How can a binder grip a surface that offers so few large side chains? This site on methylated-DNA--[protein]-cysteine S-methyltransferase, a DNA repair protein from Pseudomonadota, is rich in alanine and glycine, with scattered aromatic rings and several positively charged arginines. Every structure and outcome described here came from a structure prediction model, and binding was never measured.

Target sequence: MVSLIAEKFTTFETALGRCAIAWNDAGIACLQLPAEDGGDIRRWRHRRVPGAVEEMPPPEVSTVMDAAVRYFRGEAIDFTGVAVDLRGQSDFFVRVYTALRTVAYGRTTTYGTLAAELGAGPEAARDVGAAMATNPVPLIIPCHRVLAAGGKIGGFSAPGGATTKVKMLHLEGVQTLVKAPDAPSPQGTFGF

Starting design, a 63-residue minibinder: SYSEIKEIYEEFMSEMIELEFEFYYKLEENADDDDDDIEEITKEYDRMYEEMLQEFKEALKRQ

Each round mutated the baseline, meaning the best design up to that point, and was compared with it.

## Round 1: positions 10, 20, 30 and 45

The binder received aspartate in place of Glu10, glutamine in place of Glu20, histidine in place of Asn30 and arginine in place of Tyr45. Computed binding went up sharply, and this design became the baseline.

The starting design could not be placed reliably on the target. Now Gln20 hydrogen-bonded to the backbone of target Arg126 and lay against Gly129. Binder Asp10 only grazed the surface, His30 had no lasting contact, and Arg45 rested on target Arg126 despite their like charges. No single mutation could be given the credit.

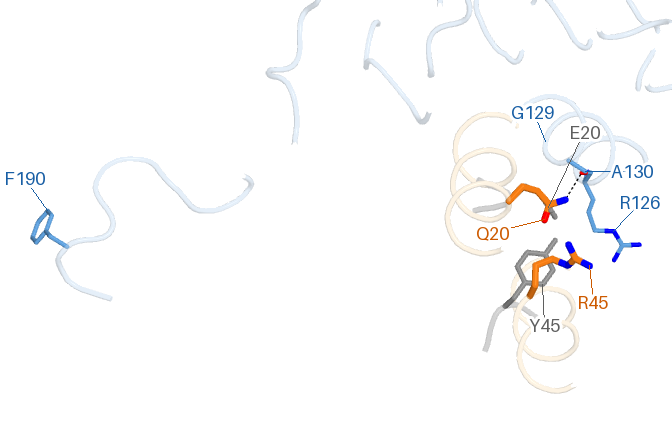
Glutamine in place of Glu20 and arginine in place of Tyr45 near target Arg126 and Gly129, with old side chains gray, new ones orange and target residues blue. The close-ups each come from a single predicted structure, whose polar contacts are dashed; the text counts only contacts that most of the models share.

## Round 2: positions 11, 18, 27 and 53

Tyrosine in place of Glu11, arginine in place of Glu18, lysine in place of Leu27 and methionine in place of Leu53 were together predicted to impair binding, and were dropped.

Glu18 had hydrogen-bonded to the backbone of target Gly155, whereas arginine merely leaned on that residue. Binder Tyr9 and Phe12 also lost packing. These losses may have outweighed small gains, such as Met53 reaching target Glu123.

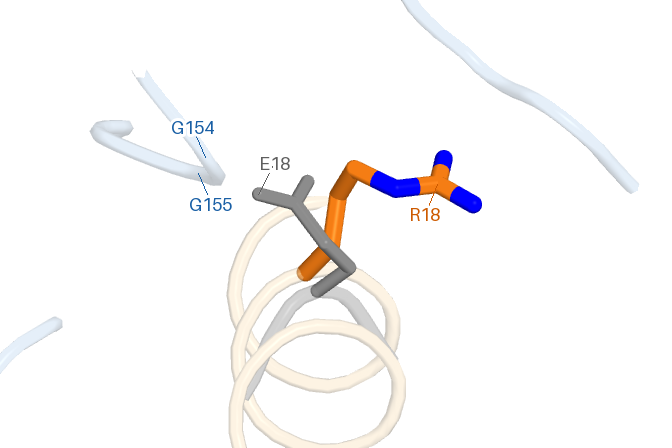
Arginine in place of Glu18, with target Gly154 and Gly155.

## Round 3: positions 10, 24, 53 and 56

With histidine in place of both Asp10 and Tyr24, alanine in place of Leu53 and valine in place of Phe56, the modelled interface deteriorated severely. The baseline stood.

Leu53 and Phe56 had covered target Pro122, which their shorter replacements no longer held. Tyr24 had spanned target Ala130, Ala133 and Thr134, while histidine kept only Ala133, albeit with a backbone hydrogen bond. Lost nonpolar contact was a plausible cause, although His10, now against target Gly112 and Thr113, may have contributed.

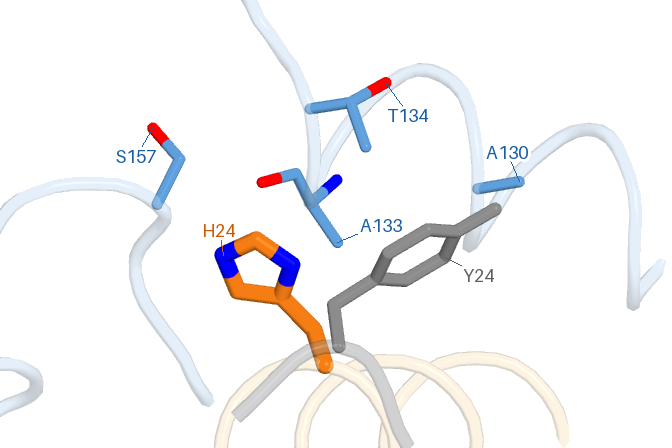
Histidine in place of Tyr24, with target Ala130, Ala133 and Thr134.

## Round 4: position 17

Glycine in place of Ile17 was expected to reduce affinity greatly and was not kept.

Isoleucine had sat against target Tyr111 and Gly129, which glycine hardly reached. Removing the side chain probably left a hollow in the interface, and glycine's flexibility also tends to destabilize a helix.

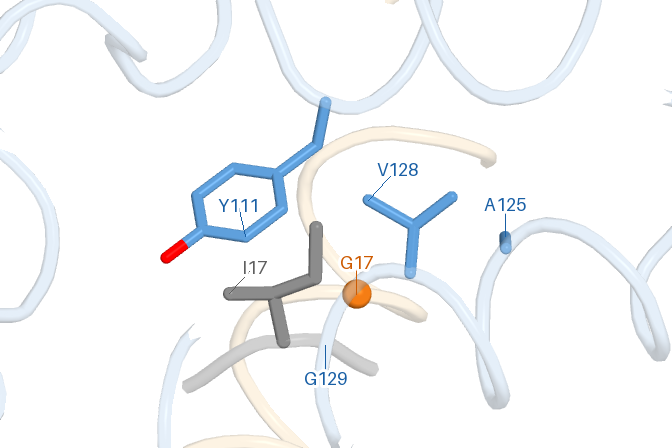
Glycine in place of Ile17, with target Tyr111, Ala125, Val128 and Gly129.

## Round 5: position 14

Aspartate in place of Ser14 was predicted to improve binding and joined the baseline.

Both residues touched target Ala148 and hydrogen-bonded to the backbone of Ala149, while binder Ile17 and Glu18 actually lost contacts. The contacts therefore did not explain the gain.

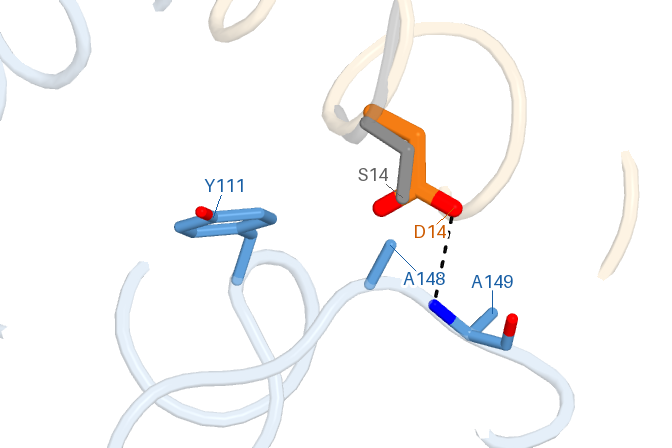
Aspartate in place of Ser14, with target Tyr111, Ala148 and Ala149.

## Round 6: position 21

With tryptophan in place of Phe21, computed binding went down steeply, so phenylalanine stayed.

Either ring met target Met132, Ala133, Gly155, Phe156 and Ser157, leaving no lost contact to blame. The larger indole may have fitted this space poorly, since touching the same neighbors does not guarantee a comfortable fit.

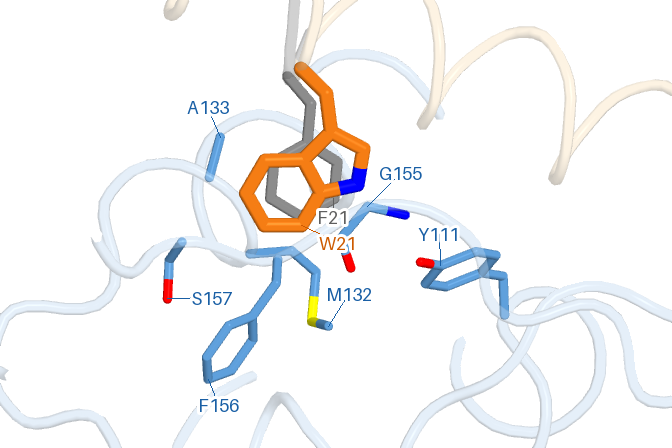
Tryptophan in place of Phe21, with target Met132, Ala133 and Gly155 to Ser157.

## Round 7: position 17

Glycine in place of Ile17, now alongside Asp14, was predicted to impair binding severely and was discarded.

Isoleucine's packing against target Tyr111 and Val128 gave way to glancing contacts, and the binder shifted. New contacts from its Met13 and Asp14 apparently could not make up for the missing side chain.

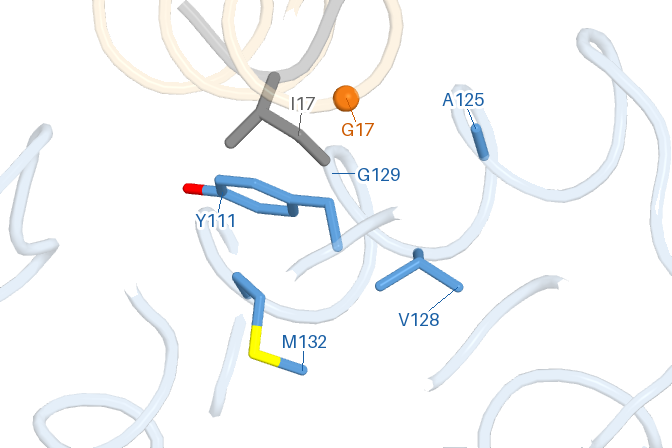
Glycine in place of Ile17, with target Tyr111, Val128 and Met132.

## Round 8: position 25

Serine in place of Tyr25 left computed binding about the same, and the baseline was retained.

Neither residue made a persistent contact with the target, which probably explained why a large ring could be removed at so little cost.

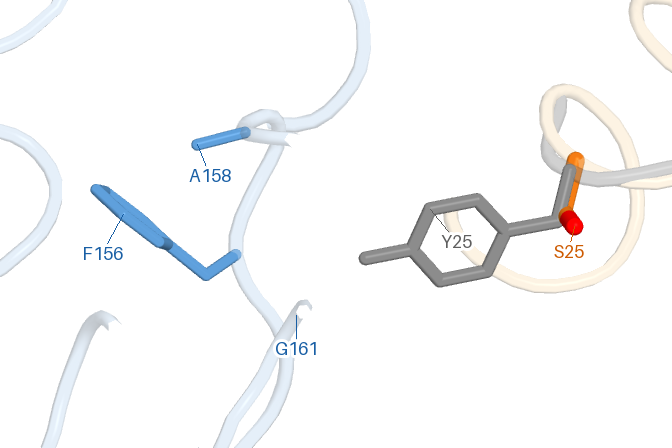
Serine in place of Tyr25, with target Phe156, Ala158 and Gly161.

## Round 9: position 49

Arginine in place of Tyr49 made the modelled interface deteriorate markedly and was rejected.

Tyrosine had lain against target Arg126. Arginine did too, but brought another positive charge to a spot where binder Arg45 already sat. Repulsion was a likely cause, and binder Met16 also lost its contact with Arg126.

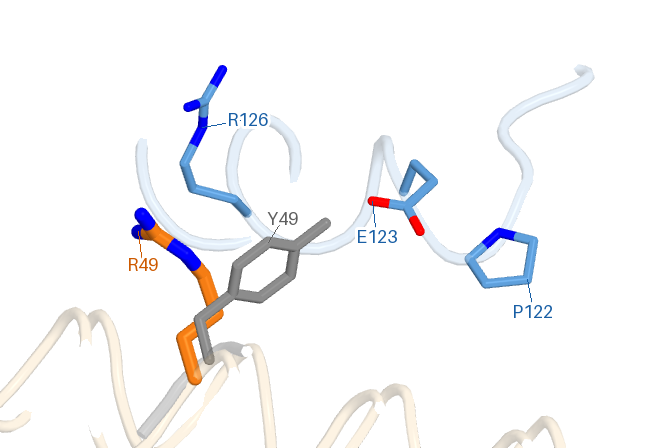
Arginine in place of Tyr49, with target Pro122, Glu123 and Arg126.

## Round 10: position 49

Leucine in place of Tyr49 made little difference to expected affinity, so tyrosine remained.

Leucine still covered target Arg126. Binder Asp46 lost its salt bridge to that arginine, but the like-charge contact from Arg45 vanished too, perhaps in compensation. Taken with round 9, this suggested that the position could do without a ring but tolerated positive charge poorly.

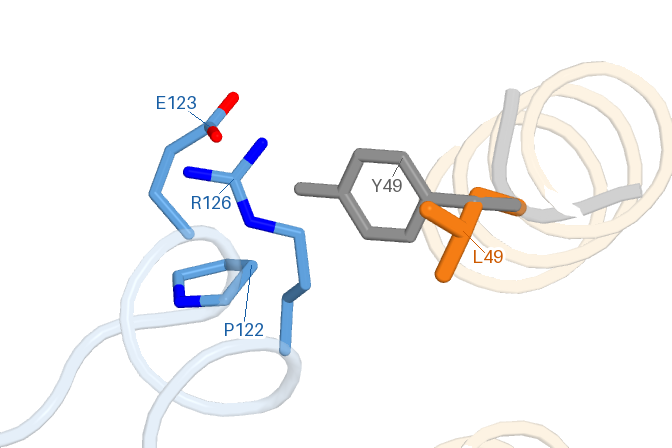
Leucine in place of Tyr49, with target Pro122, Glu123 and Arg126.

## Round 11: position 21

With histidine in place of Phe21, the modelled interface improved, and the mutation was carried forward.

Histidine kept the packing against target Ala133, Gly155, Phe156 and Ser157 and added a hydrogen bond to the Phe156 backbone. It gave up target Met132, which binder Ile17 picked up. A compact ring with polar nitrogens seemed to suit this loop better than either phenylalanine or the bulkier tryptophan.

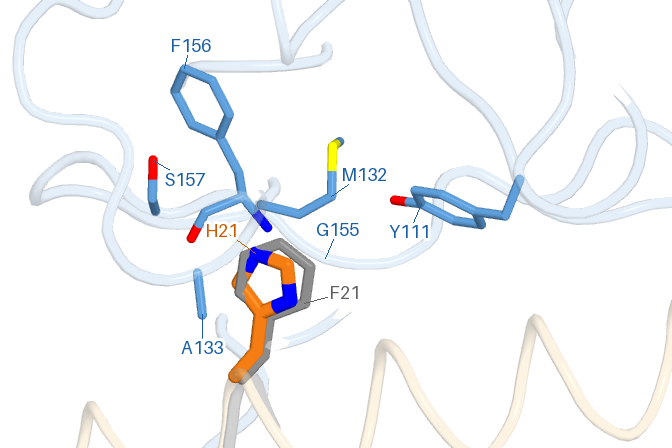
Histidine in place of Phe21, with target Met132, Ala133 and Gly155 to Ser157.

## Round 12: position 15

Aspartate in place of Glu15 left predicted binding essentially unchanged and was not adopted.

The mutation preserved the charge at a position with no stable target contact. Binder Tyr49 gained a hydrogen bond to the backbone of target Glu123, without evident benefit.

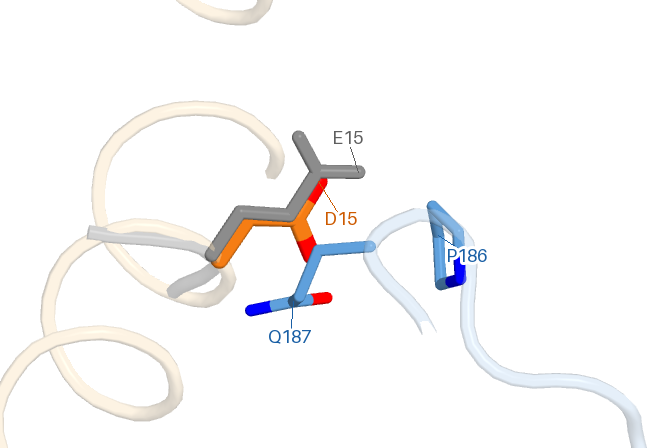
Aspartate in place of Glu15, with target Pro186 and Gln187.

## Round 13: position 10

Leucine in place of Asp10 sent computed binding far down, and aspartate was kept.

Aspartate had by now settled against target Ala149, whereas leucine met Gly112. The binder moved, and its Tyr9 and Phe12 lost packing. The larger, nonpolar side chain may have favored a placement that served its neighbors poorly.

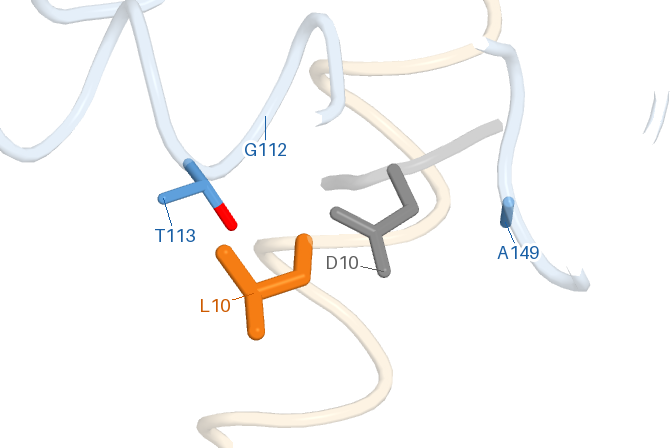
Leucine in place of Asp10, with target Gly112, Thr113 and Ala149.

## Round 14: positions 13, 16, 20 and 21

This round combined leucine in place of Met13, isoleucine in place of Met16, glycine in place of Gln20 and phenylalanine in place of His21. The set was expected to reduce affinity substantially and was dropped.

Met13 had nestled among target Tyr111, Gly112, Ala115, Ala125 and Val128, a patch that leucine only skimmed. The hydrogen bonds from Gln20 and His21 to the target backbone disappeared, while Ile16 kept methionine's partners. Round 11 suggested that restoring phenylalanine cost something, but the other effects could not be separated.

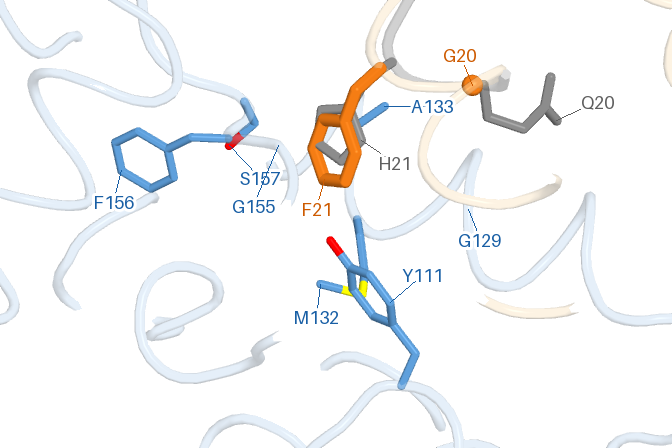
Phenylalanine in place of His21 and glycine in place of Gln20, with target Gly129, Ala133 and Phe156.

## Round 15: positions 9, 17, 46 and 48

The binder took phenylalanine in place of Tyr9, valine in place of Ile17, glutamate in place of Asp46 and lysine in place of Met48. Computed binding held roughly level, and the baseline stood.

Phe9 lost tyrosine's hydrogen bond to the backbone of target Ala120 but lay against Ala115, Gly121 and Pro122. Val17 still reached target Tyr111, Glu46 preserved the salt bridge to Arg126, and position 48 stayed out of steady contact. Keeping similar chemistry at the interface probably made the set tolerable.

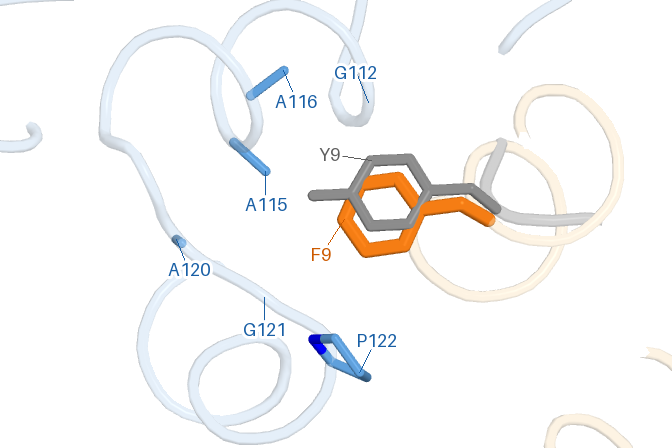
Phenylalanine in place of Tyr9, with target Ala115, Ala120, Gly121 and Pro122.

## Round 16: position 17

Glycine in place of Ile17, this time with His21 present, caused the modelled interface to deteriorate badly. Isoleucine stayed.

It had bridged target Tyr111, Val128 and Met132. Without it the binder slid, and its Tyr9 lost both packing and a hydrogen bond. The same result on three baselines argued strongly for a side chain here.

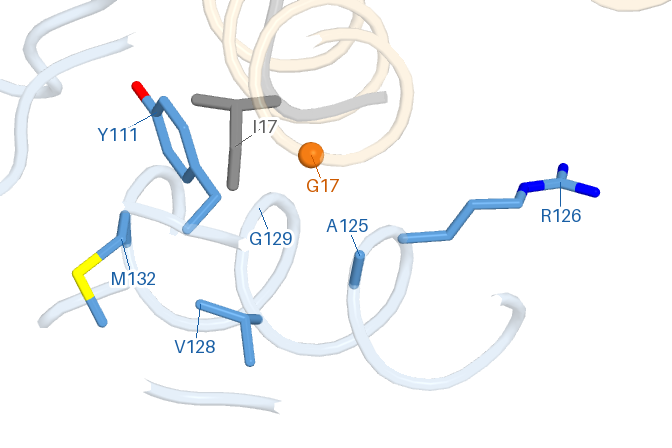
Glycine in place of Ile17, with target Tyr111, Val128, Gly129 and Met132.

## Round 17: positions 18, 20, 46 and 48

Leucine in place of both Glu18 and Gln20, tyrosine in place of Asp46 and valine in place of Met48 were predicted to impair binding heavily. None was kept.

Leu18 found target Tyr111 and Gly154, and Leu20 met Ala125 and Arg126. However, Gln20's hydrogen bond and Asp46's salt bridge, both to target Arg126, were gone, and the binder changed position. Added nonpolar contact apparently did not replace the polar interactions.

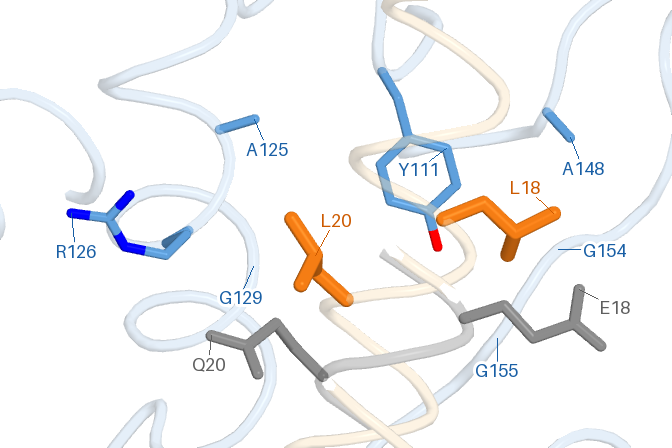
Leucine in place of both Gln20 and Glu18, with target Tyr111, Ala125, Arg126 and Gly154.

## Round 18: positions 18, 19, 41 and 44

With asparagine in place of Glu18, alanine in place of both Leu19 and Glu44, and glycine in place of Ile41, computed binding went down sharply. The baseline was unchanged.

The contacts did not account for this, since Asn18 gained a hydrogen bond to the backbone of target Gly155 and Ala44 reached target Phe190. Trimming Leu19 and Ile41, and putting glycine in a helix, may instead have weakened the binder's own fold.

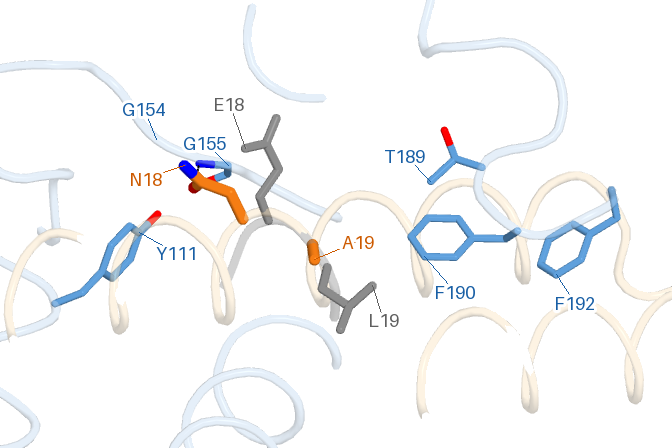
Asparagine in place of Glu18 and alanine in place of Leu19, with target Gly154, Gly155 and Phe190.

## What the predictions favor

The best design was the one from round 11. It carried Asp10, Asp14, Gln20, His21, His30 and Arg45, had a confidently modelled interface, and was predicted to bind far better than the start.

Final sequence: SYSEIKEIYDEFMDEMIELQHEFYYKLEEHADDDDDDIEEITKERDRMYEEMLQEFKEALKRQ

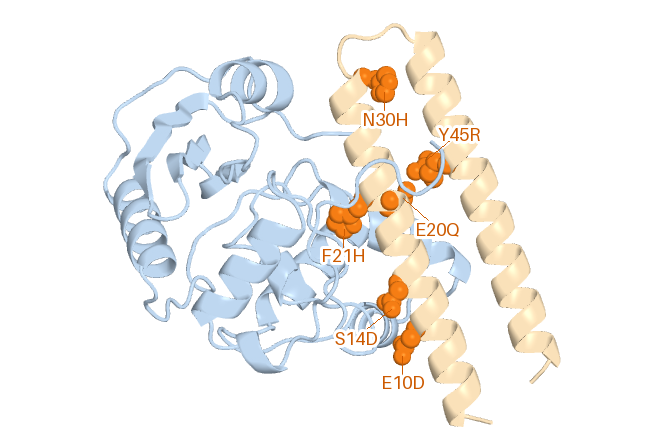
The whole final complex, with the target pale blue, the binder pale orange and the side chains that differ from the start as orange spheres.

The predictions favor a first helix with a nonpolar center, where Met13 and Ile17 cover target Tyr111 and Val128, flanked by binder Tyr9, Phe12, Met16 and Tyr24. Valine at 17 and phenylalanine at 9 were tolerated within a combined change. Around this center, they favor polar groups that reach the target's backbone: Asp14 to Ala149, Gln20 to Arg126 and the compact ring of His21 to Phe156. On the second helix, the favored design covers target Pro122 with the large nonpolar Leu53 and Phe56, and meets target Arg126 with an acid at 46 and an uncharged side chain at 49.

The changes to avoid, each sharply unfavorable alone in the predictions, are glycine at 17, tryptophan at 21, arginine at 49 and leucine at 10. More tentatively, the combined mutations argue against trading polar contacts for nonpolar bulk, or shrinking the hydrophobic residues that cover the target or may support the binder's fold.